Binder design against a RelE/ParE family toxin

The target is a type II toxin-antitoxin system RelE/ParE family toxin from Phenylobacterium aquaticum.

Target sequence: MRRLIISLEGQVDISGILAHSAEAFGLNARSRYRTLLDVALRDLINDPNLVGSQVRAELGAGVRVYSLRNSRQRARVSGGTVSEPRHVIVYEYDEAQVRVMRILHEAMDLARHIHPSSPL

Starting minibinder sequence: MTRAEEFMKKLQEEFADNPVGMLLHLLDIRFTEEEYRELRRYIKEAEKEDPEKYREALEVLNSVEPEDQ

This is the structural model for those sequences.
């Protein structure tokens, strides 16, 4: 099983998403979003080349993007699921690791937010 | 009880086999430097009695807040 590495920027992205979700939609929404992230990250660890993952070589060699919406059904719990997840995971992988670079809103210009200084 | 003590209890009860869940809860709660230091001490102490259970938890903590040095 591959190890999961989340860059410092990716960690800030997650913290911000969860804080915003709580502020805008309440604690139940934050909890559902945390569960969605949990499932999505575990989906990538299990198969970083799964259906729904897209090669995005213009963002960098080996870079892929995976929308959280693709894990929505597997993340369903009592109390519901995130209805329209809008974030994508920007990552790369090898035999040992899945390395998450950013978790960004799908409306963002990803190229402007991806840079080579992302830590490993 | 401190927030680190509460997290340690949750770790022992809920996150033992869910390192991604532990990671996300750490990113959600955002401990202070002192709270991270306290939690690390608790995990290292527990690791002495059950290394396989807590080695991964320590790795997760280090990925969020690297140990000084």
């Amino acid at each position: 099983m591959r190890r999961l590495i989340i860059s410092l920027e990716g960690q800030v992205d997650i913290s911000g998403i969860l804080a915003h979700s709580a502020e805008a939609f309440g604690l139940n929404a934050r909890s559902r979003y945390r569960t969605l992230l949990d499932v999505a990250l575990r989906d990538l660890i299990n198969d970083p080349n799964l259906v729904g993952s897209q090669v995005r070589a213009e963002l960098g060699a080996g870079v892929r993007v995976y929308s959280l919406r693709n894990s929505r059904q597997r993340a369903r719990v009592s109390g519901g699921t995130v209805s329209e997840p809008r974030h994508v995971i920007v990552y790369e992988y090898d035999e040992a690791q899945v390395r998450v670079m950013r978790i960004l809103h799908e409306a963002m210009d990803l190229a402007r937010h991806i840079h080579p200084s992302s830590p490993l | 009880m401190t927030r680190a003590e509460e997290f340690m209890k949750k770790l022992q009860e809920e996150f033992a086999d869910n390192p991604v869940g532990m990671l996300l809860h750490l990113l959600d709660i955002r401990f202070t430097e002192e709270e991270y230091r306290e939690l690390r001490r608790y995990i290292k102490e527990a690791e002495k009695e059950d290394p396989e259970k807590y080695r991964e938890a320590l790795e997760v903590l280090n990925s969020v807040e690297p140990e000084d040095q």

All structures and outcomes here are computed predictions, not measurements.

1. I29P puts proline in place of a binder loop isoleucine that has no lasting contact with the target. Predicted binding is greatly reduced, and the starting design remains the incumbent, the best so far. The variant cannot be placed reliably, perhaps because proline restricts the backbone in a way this loop sequence cannot accommodate.

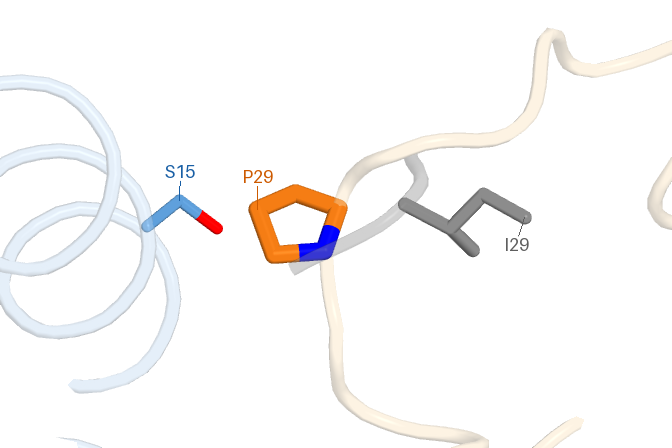
I29P overlaid on the earlier pose near target Ser15, with the old side chain gray, the new one orange and the target blue. The close-ups each come from a single predicted structure, whose polar contacts are dashed; the discussion ignores those that don't recur across predictions.

2. N18D+P19R changes loop residue Asn18, which hydrogen-bonds to target Asp38, and Pro19 in helix 2, which has no steady partner. Computed binding goes up, and both changes are kept. Asp18 forms a salt bridge with target Arg42. Arg19 lies against target Arg3 and Leu4 and hydrogen-bonds to the Leu4 backbone, while binder Glu56 pairs with Arg3. These gains plausibly outweigh repulsion between the neighboring arginines, though neither change can be credited alone.

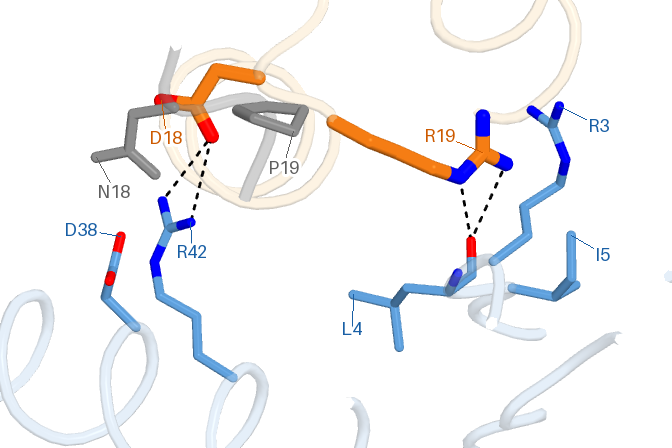
N18D+P19R with target Arg3, Leu4, Asp38 and Arg42.

3. R30Y replaces the binder's loop Arg30, which only grazes target Ser15. Computed binding falls sharply, and the change is dropped. No dependable bound arrangement emerges, a loss that so slight a contact does not explain.

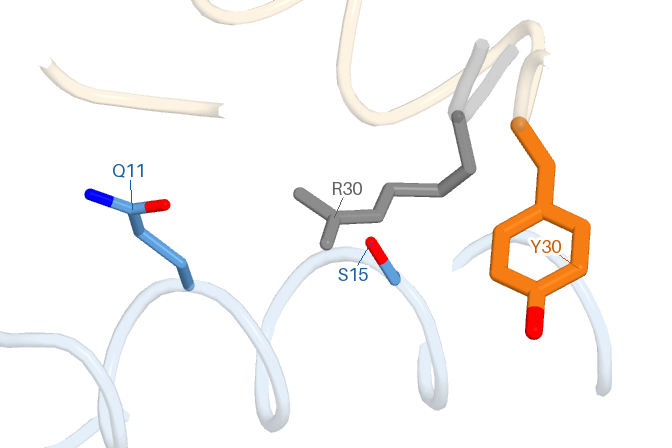
R30Y with target Gln11 and Ser15.

4. L24Y+E59Y alters Leu24 in helix 2, nestled among target Ile14, Leu37, Asp38 and Leu41, and Glu59 in helix 4, salt-bridged to target Arg3. Predicted binding is much reduced, so the incumbent stays. The binder's placement becomes uncertain. Tyrosine may be too large for this mostly hydrophobic patch, but removing the glutamate's charge could also matter.

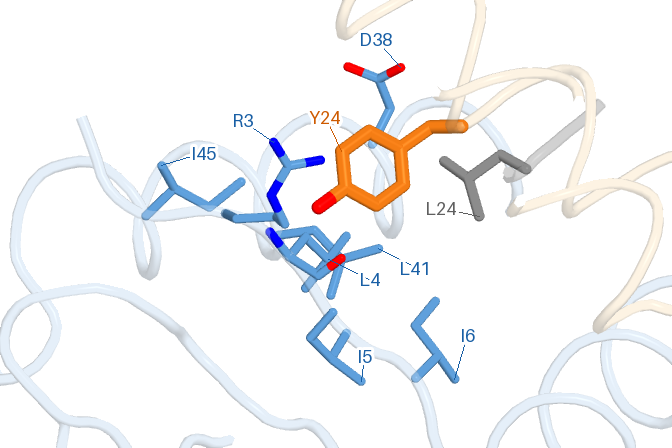
L24Y overlaid on the earlier pose, with target residues including Ile6, Asp38 and Leu41.

5. L24F+E59P changes the same packed leucine and salt-bridging glutamate. Computed binding drops steeply, and neither change is kept. No trustworthy complex is found. Phenylalanine lacks tyrosine's hydroxyl, leaving ring bulk as a shared suspect. However, both designs remove Glu59, and proline may also disrupt helix 4.

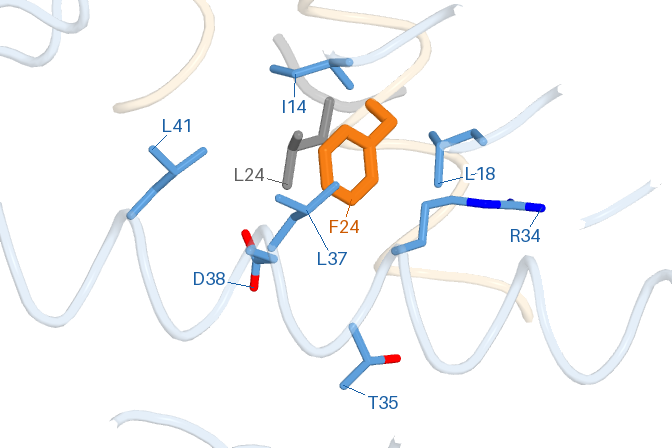
L24F with target Ile14, Leu37, Asp38 and Leu41.

6. R30F swaps binder Arg30, with its faint touch on target Ser15, for phenylalanine. The incumbent stands, as predicted binding is greatly reduced. Phe30 rests against the target's own Arg30, but binder Leu27 loses its backbone hydrogen bond to Ser15, and binder Leu23 and Glu59 release target Leu4 and Arg3, respectively. Together with R30Y, this suggests that the loop needs arginine's charge or flexibility more than an aromatic contact.

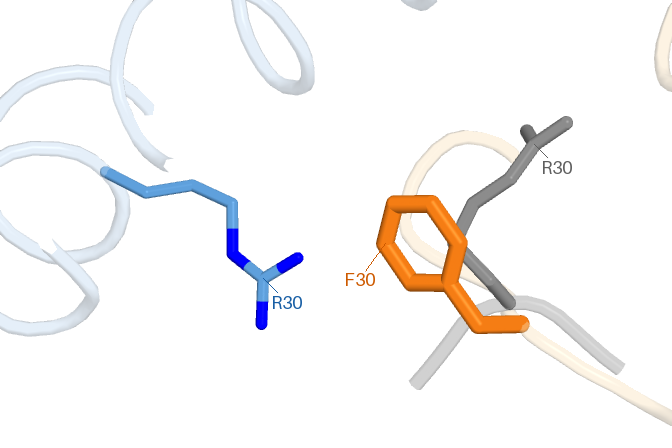
R30F beside target Arg30, with the old binder overlaid on the new pose.

7. L27F enlarges a helix 2 leucine that touches target Gln11 and Ile14 and hydrogen-bonds through its backbone to target Ser15. Computed binding goes far down, and leucine stays. The variant has no well-defined position on the target, possibly because a rigid ring cannot fit where the helices meet.

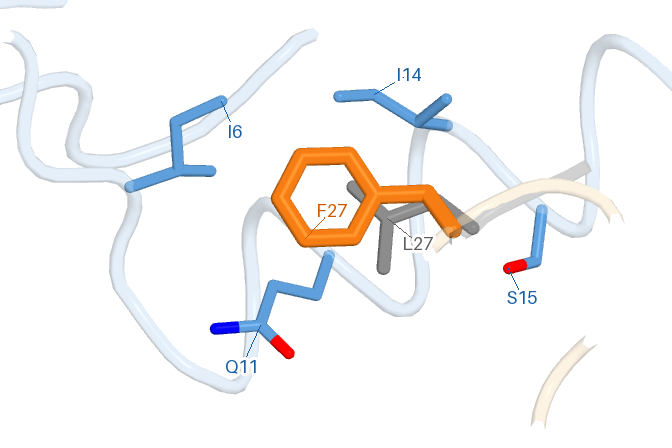
L27F with target Ile6, Gln11, Ile14 and Ser15.

8. V20L+D28Q changes Val20 in helix 2, which sits against target Asp38, Leu41 and Arg42, and loop Asp28, which touches target Leu18 and Arg34 and forms salt bridges with target Arg30 and Arg34. Predicted binding is improved, making this the incumbent. Leu20 keeps valine's partners, while Gln28 lies against Leu18, Arg30 and Arg34 and hydrogen-bonds to Arg34. Binder Leu24 also regains contact with Arg34, although binder Arg19 loses its bond to the target backbone. Fuller packing may compensate for the lost salt bridges, but the two changes cannot be judged separately.

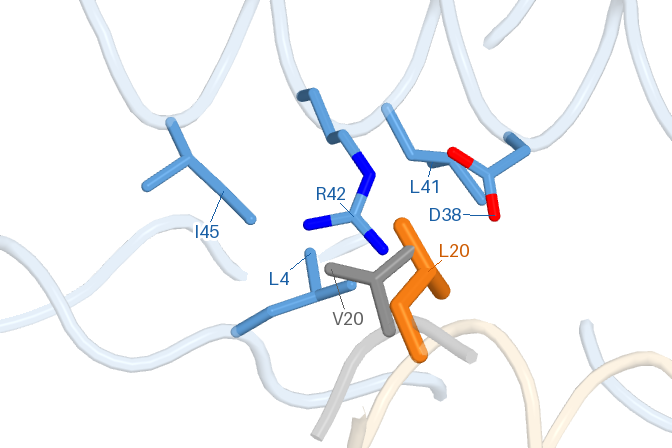
V20L with target Leu4, Asp38, Leu41, Arg42 and Ile45.

9. L27F returns on the updated incumbent, where Leu27 still meets target Gln11, Ile14 and Ser15. Predicted binding is again sharply reduced, and the change is discarded. The binding geometry is unresolved. The same result in two backgrounds strengthens the inference that this site suits leucine's size and shape.

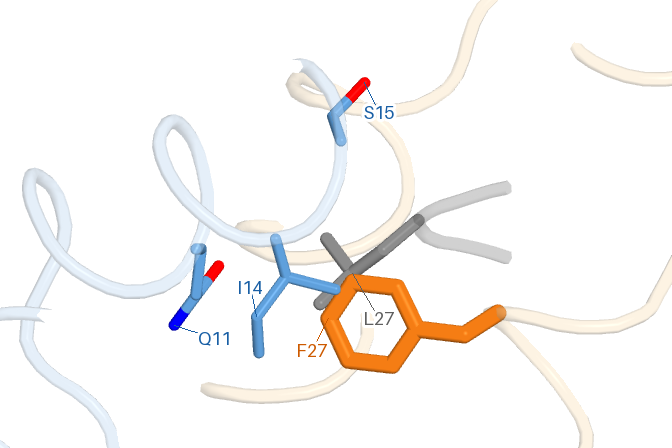
L27F with target Gln11, Ile14 and Ser15.

10. L27E+Q28L replaces Leu27, which lies on target Gln11 and Ile14, and Gln28, the hydrogen-bond partner of target Arg34. Computed binding goes down heavily, leaving the incumbent in place. The design finds no convincing fit. Glutamate probably pays a price for shedding water beside Ile14, and a leucine side chain cannot reproduce glutamine's bond; either could be responsible.

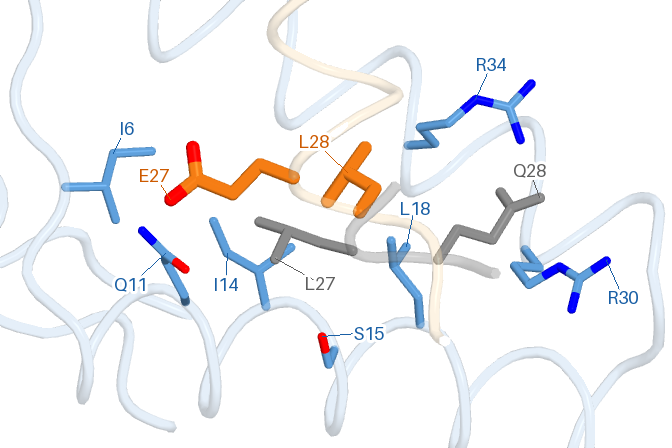
L27E+Q28L overlaid on the earlier pose, with target Gln11, Ile14, Leu18, Arg30 and Arg34.

11. D18M+R30T removes two charges from the binder's loops. Asp18 pairs with target Arg42 while sitting near the like-charged Asp38, and binder Arg30 leans on target Ser15. Predicted binding is strongly reduced, and both changes are dropped. With no reliable complex to inspect, the lost salt bridge and the apparent sensitivity of position 30 both remain plausible causes.

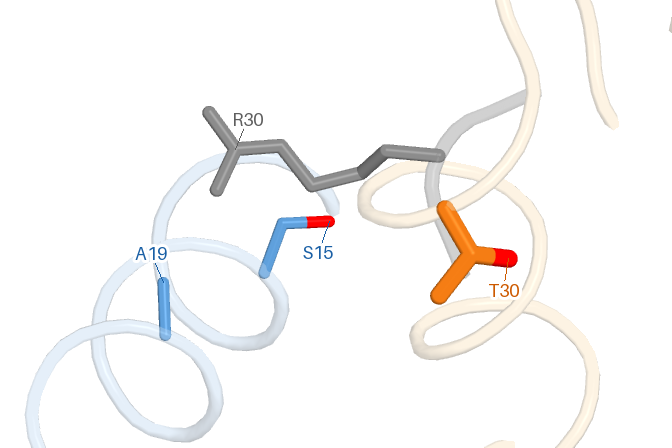
R30T overlaid on the earlier pose, with target Ser15 and Ala19.

12. I29P is made on the present incumbent, whose loop Ile29 still lacks a steady target partner. Computed binding goes up, and proline is carried forward. Pro29 settles against target Ser15 and Ala19, and its backbone hydrogen-bonds to target Arg30. Binder Arg19 recovers its bond to the target Leu4 backbone, though some packing elsewhere is lost. This same change greatly reduces predicted binding in design 1, so context matters. Having Gln28 next door may let the loop adopt a shape that proline stabilizes, although any of the four intervening changes could contribute.

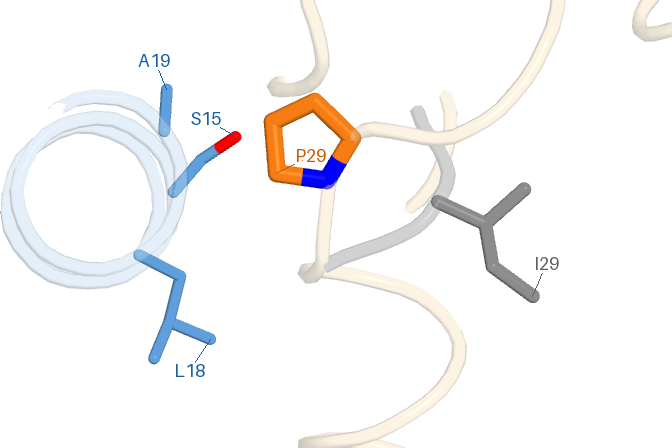
I29P with target Ser15, Leu18 and Ala19.

13. L20E+Q28D puts acids in place of Leu20, which contacts target Asp38, Leu41 and Arg42, and Gln28, which contacts target Leu18, Arg30 and Arg34. Predicted binding is greatly reduced, and the incumbent holds. No clear binding mode appears. Since earlier incumbents tolerate Asp28, suspicion falls on Glu20, a negative charge beside Asp38 and hydrophobic Leu41. Yet this design also recreates the Asp28 and Pro29 pairing of design 1, which may itself be unfavorable.

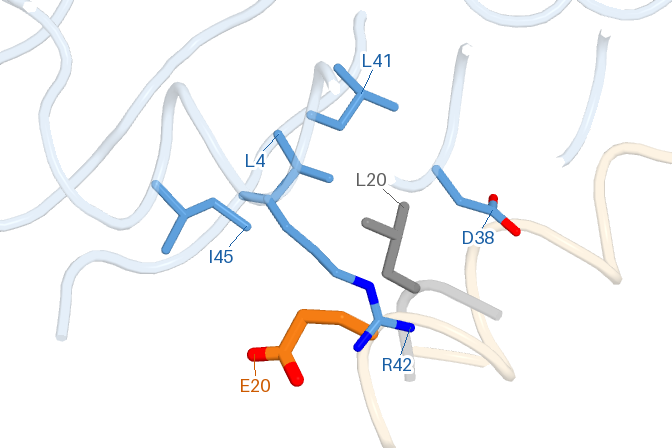
L20E with target Leu4, Asp38, Leu41, Arg42 and Ile45.

14. H25Q+V60F changes His25 in helix 2, which lies against and hydrogen-bonds to target Arg34, and Val60 in helix 4, which touches target Gln11. Computed binding falls a long way, so neither is retained. The binder cannot be positioned with confidence. Glutamine may miss the packing of histidine's ring, or phenylalanine may crowd Gln11.

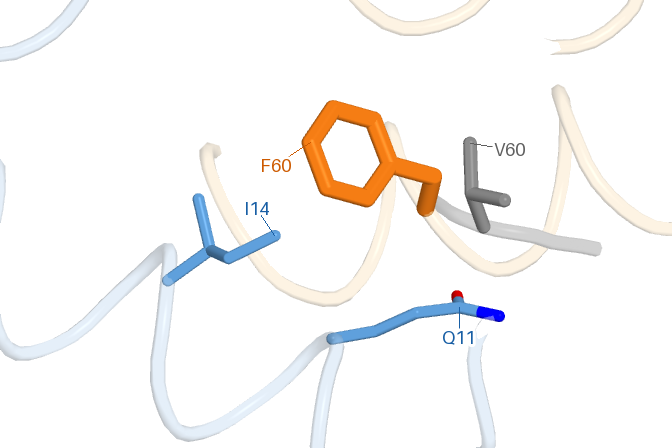
V60F with target Gln11 and Ile14.

15. E59S shortens Glu59 in helix 4, which by now only brushes target Gln11. Predicted binding is much reduced, and glutamate stays. Ser59 skims target Leu8 and Gln11, while contacts shift along helix 2: Arg19 loses its bond to the target backbone, Leu20 trades target Asp38 for Leu4, and Leu24 trades target Leu37 for Leu41. The local contacts do not explain so large an effect, though longer-range attraction to target Arg3 might play a part.

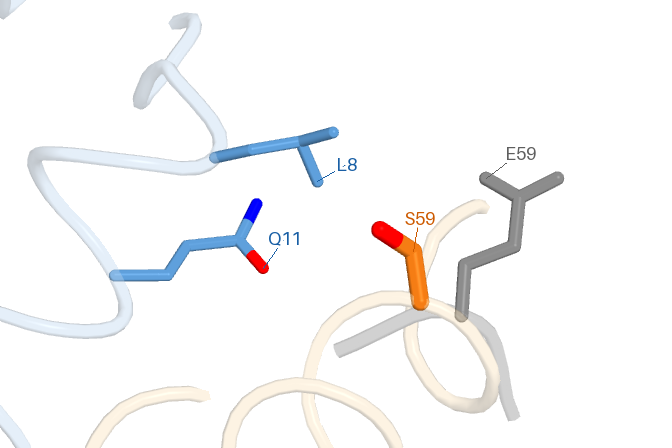
E59S with target Leu8 and Gln11.

16. L20F+H25Y enlarges two helix 2 residues: Leu20, against target Asp38, Leu41 and Arg42, and His25, bonded to target Arg34. Computed binding goes down sharply, and the changes are set aside. The complex is too uncertain to interpret, but either larger ring could hold the helix away from the target.

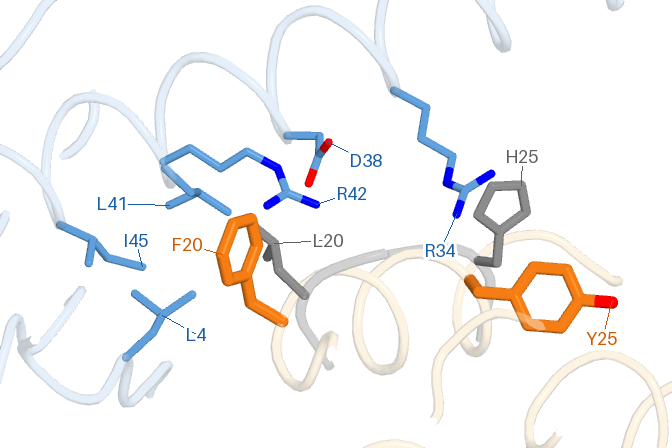
L20F+H25Y with target Arg34, Asp38, Leu41 and Arg42.

The overall best is design 12, which carries N18D+P19R+V20L+D28Q+I29P and has greatly improved predicted binding over the start, with a confidently modelled interface.

Final sequence: MTRAEEFMKKLQEEFADDRLGMLLHLLQPRFTEEEYRELRRYIKEAEKEDPEKYREALEVLNSVEPEDQ

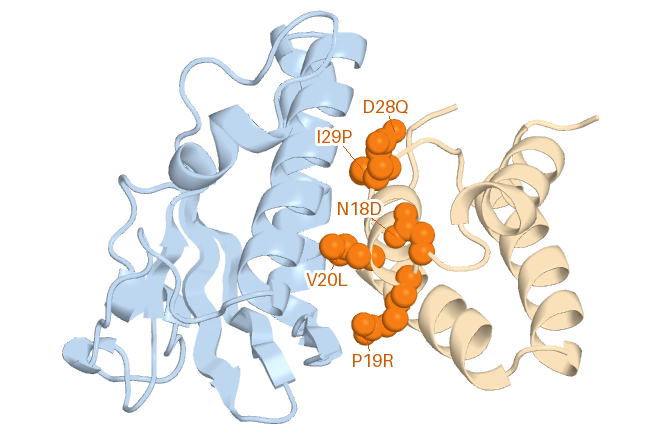
The whole final complex, with the target pale blue, the binder pale orange and the side chains that differ from the start as orange spheres.

The predictions favor a binder helix with medium-sized aliphatic side chains at its center: Leu20 against target Asp38, Leu41 and Arg42, Leu24 against target Ile14, Arg34, Leu37 and Asp38, and Leu27 against target Gln11 and Ile14. Polar binder residues frame this core. Asp18 pairs with target Arg42, Arg19 reaches the target Leu4 backbone, and His25 and Gln28 hydrogen-bond to target Arg34. From helix 4, Val60 and Ser63 add contacts with target Gln11. Binder Pro29, against target Ser15 and Ala19, is favored with the other retained changes present, but not on its own.

The predictions argue most directly against phenylalanine at binder position 27, aromatic replacements for binder Arg30, and serine in place of Glu59, even though those last two positions make little direct contact. They also disfavor designs with large rings at 20 or 24, acids at 20 or 27, or replacements for His25, although that evidence comes only from paired changes.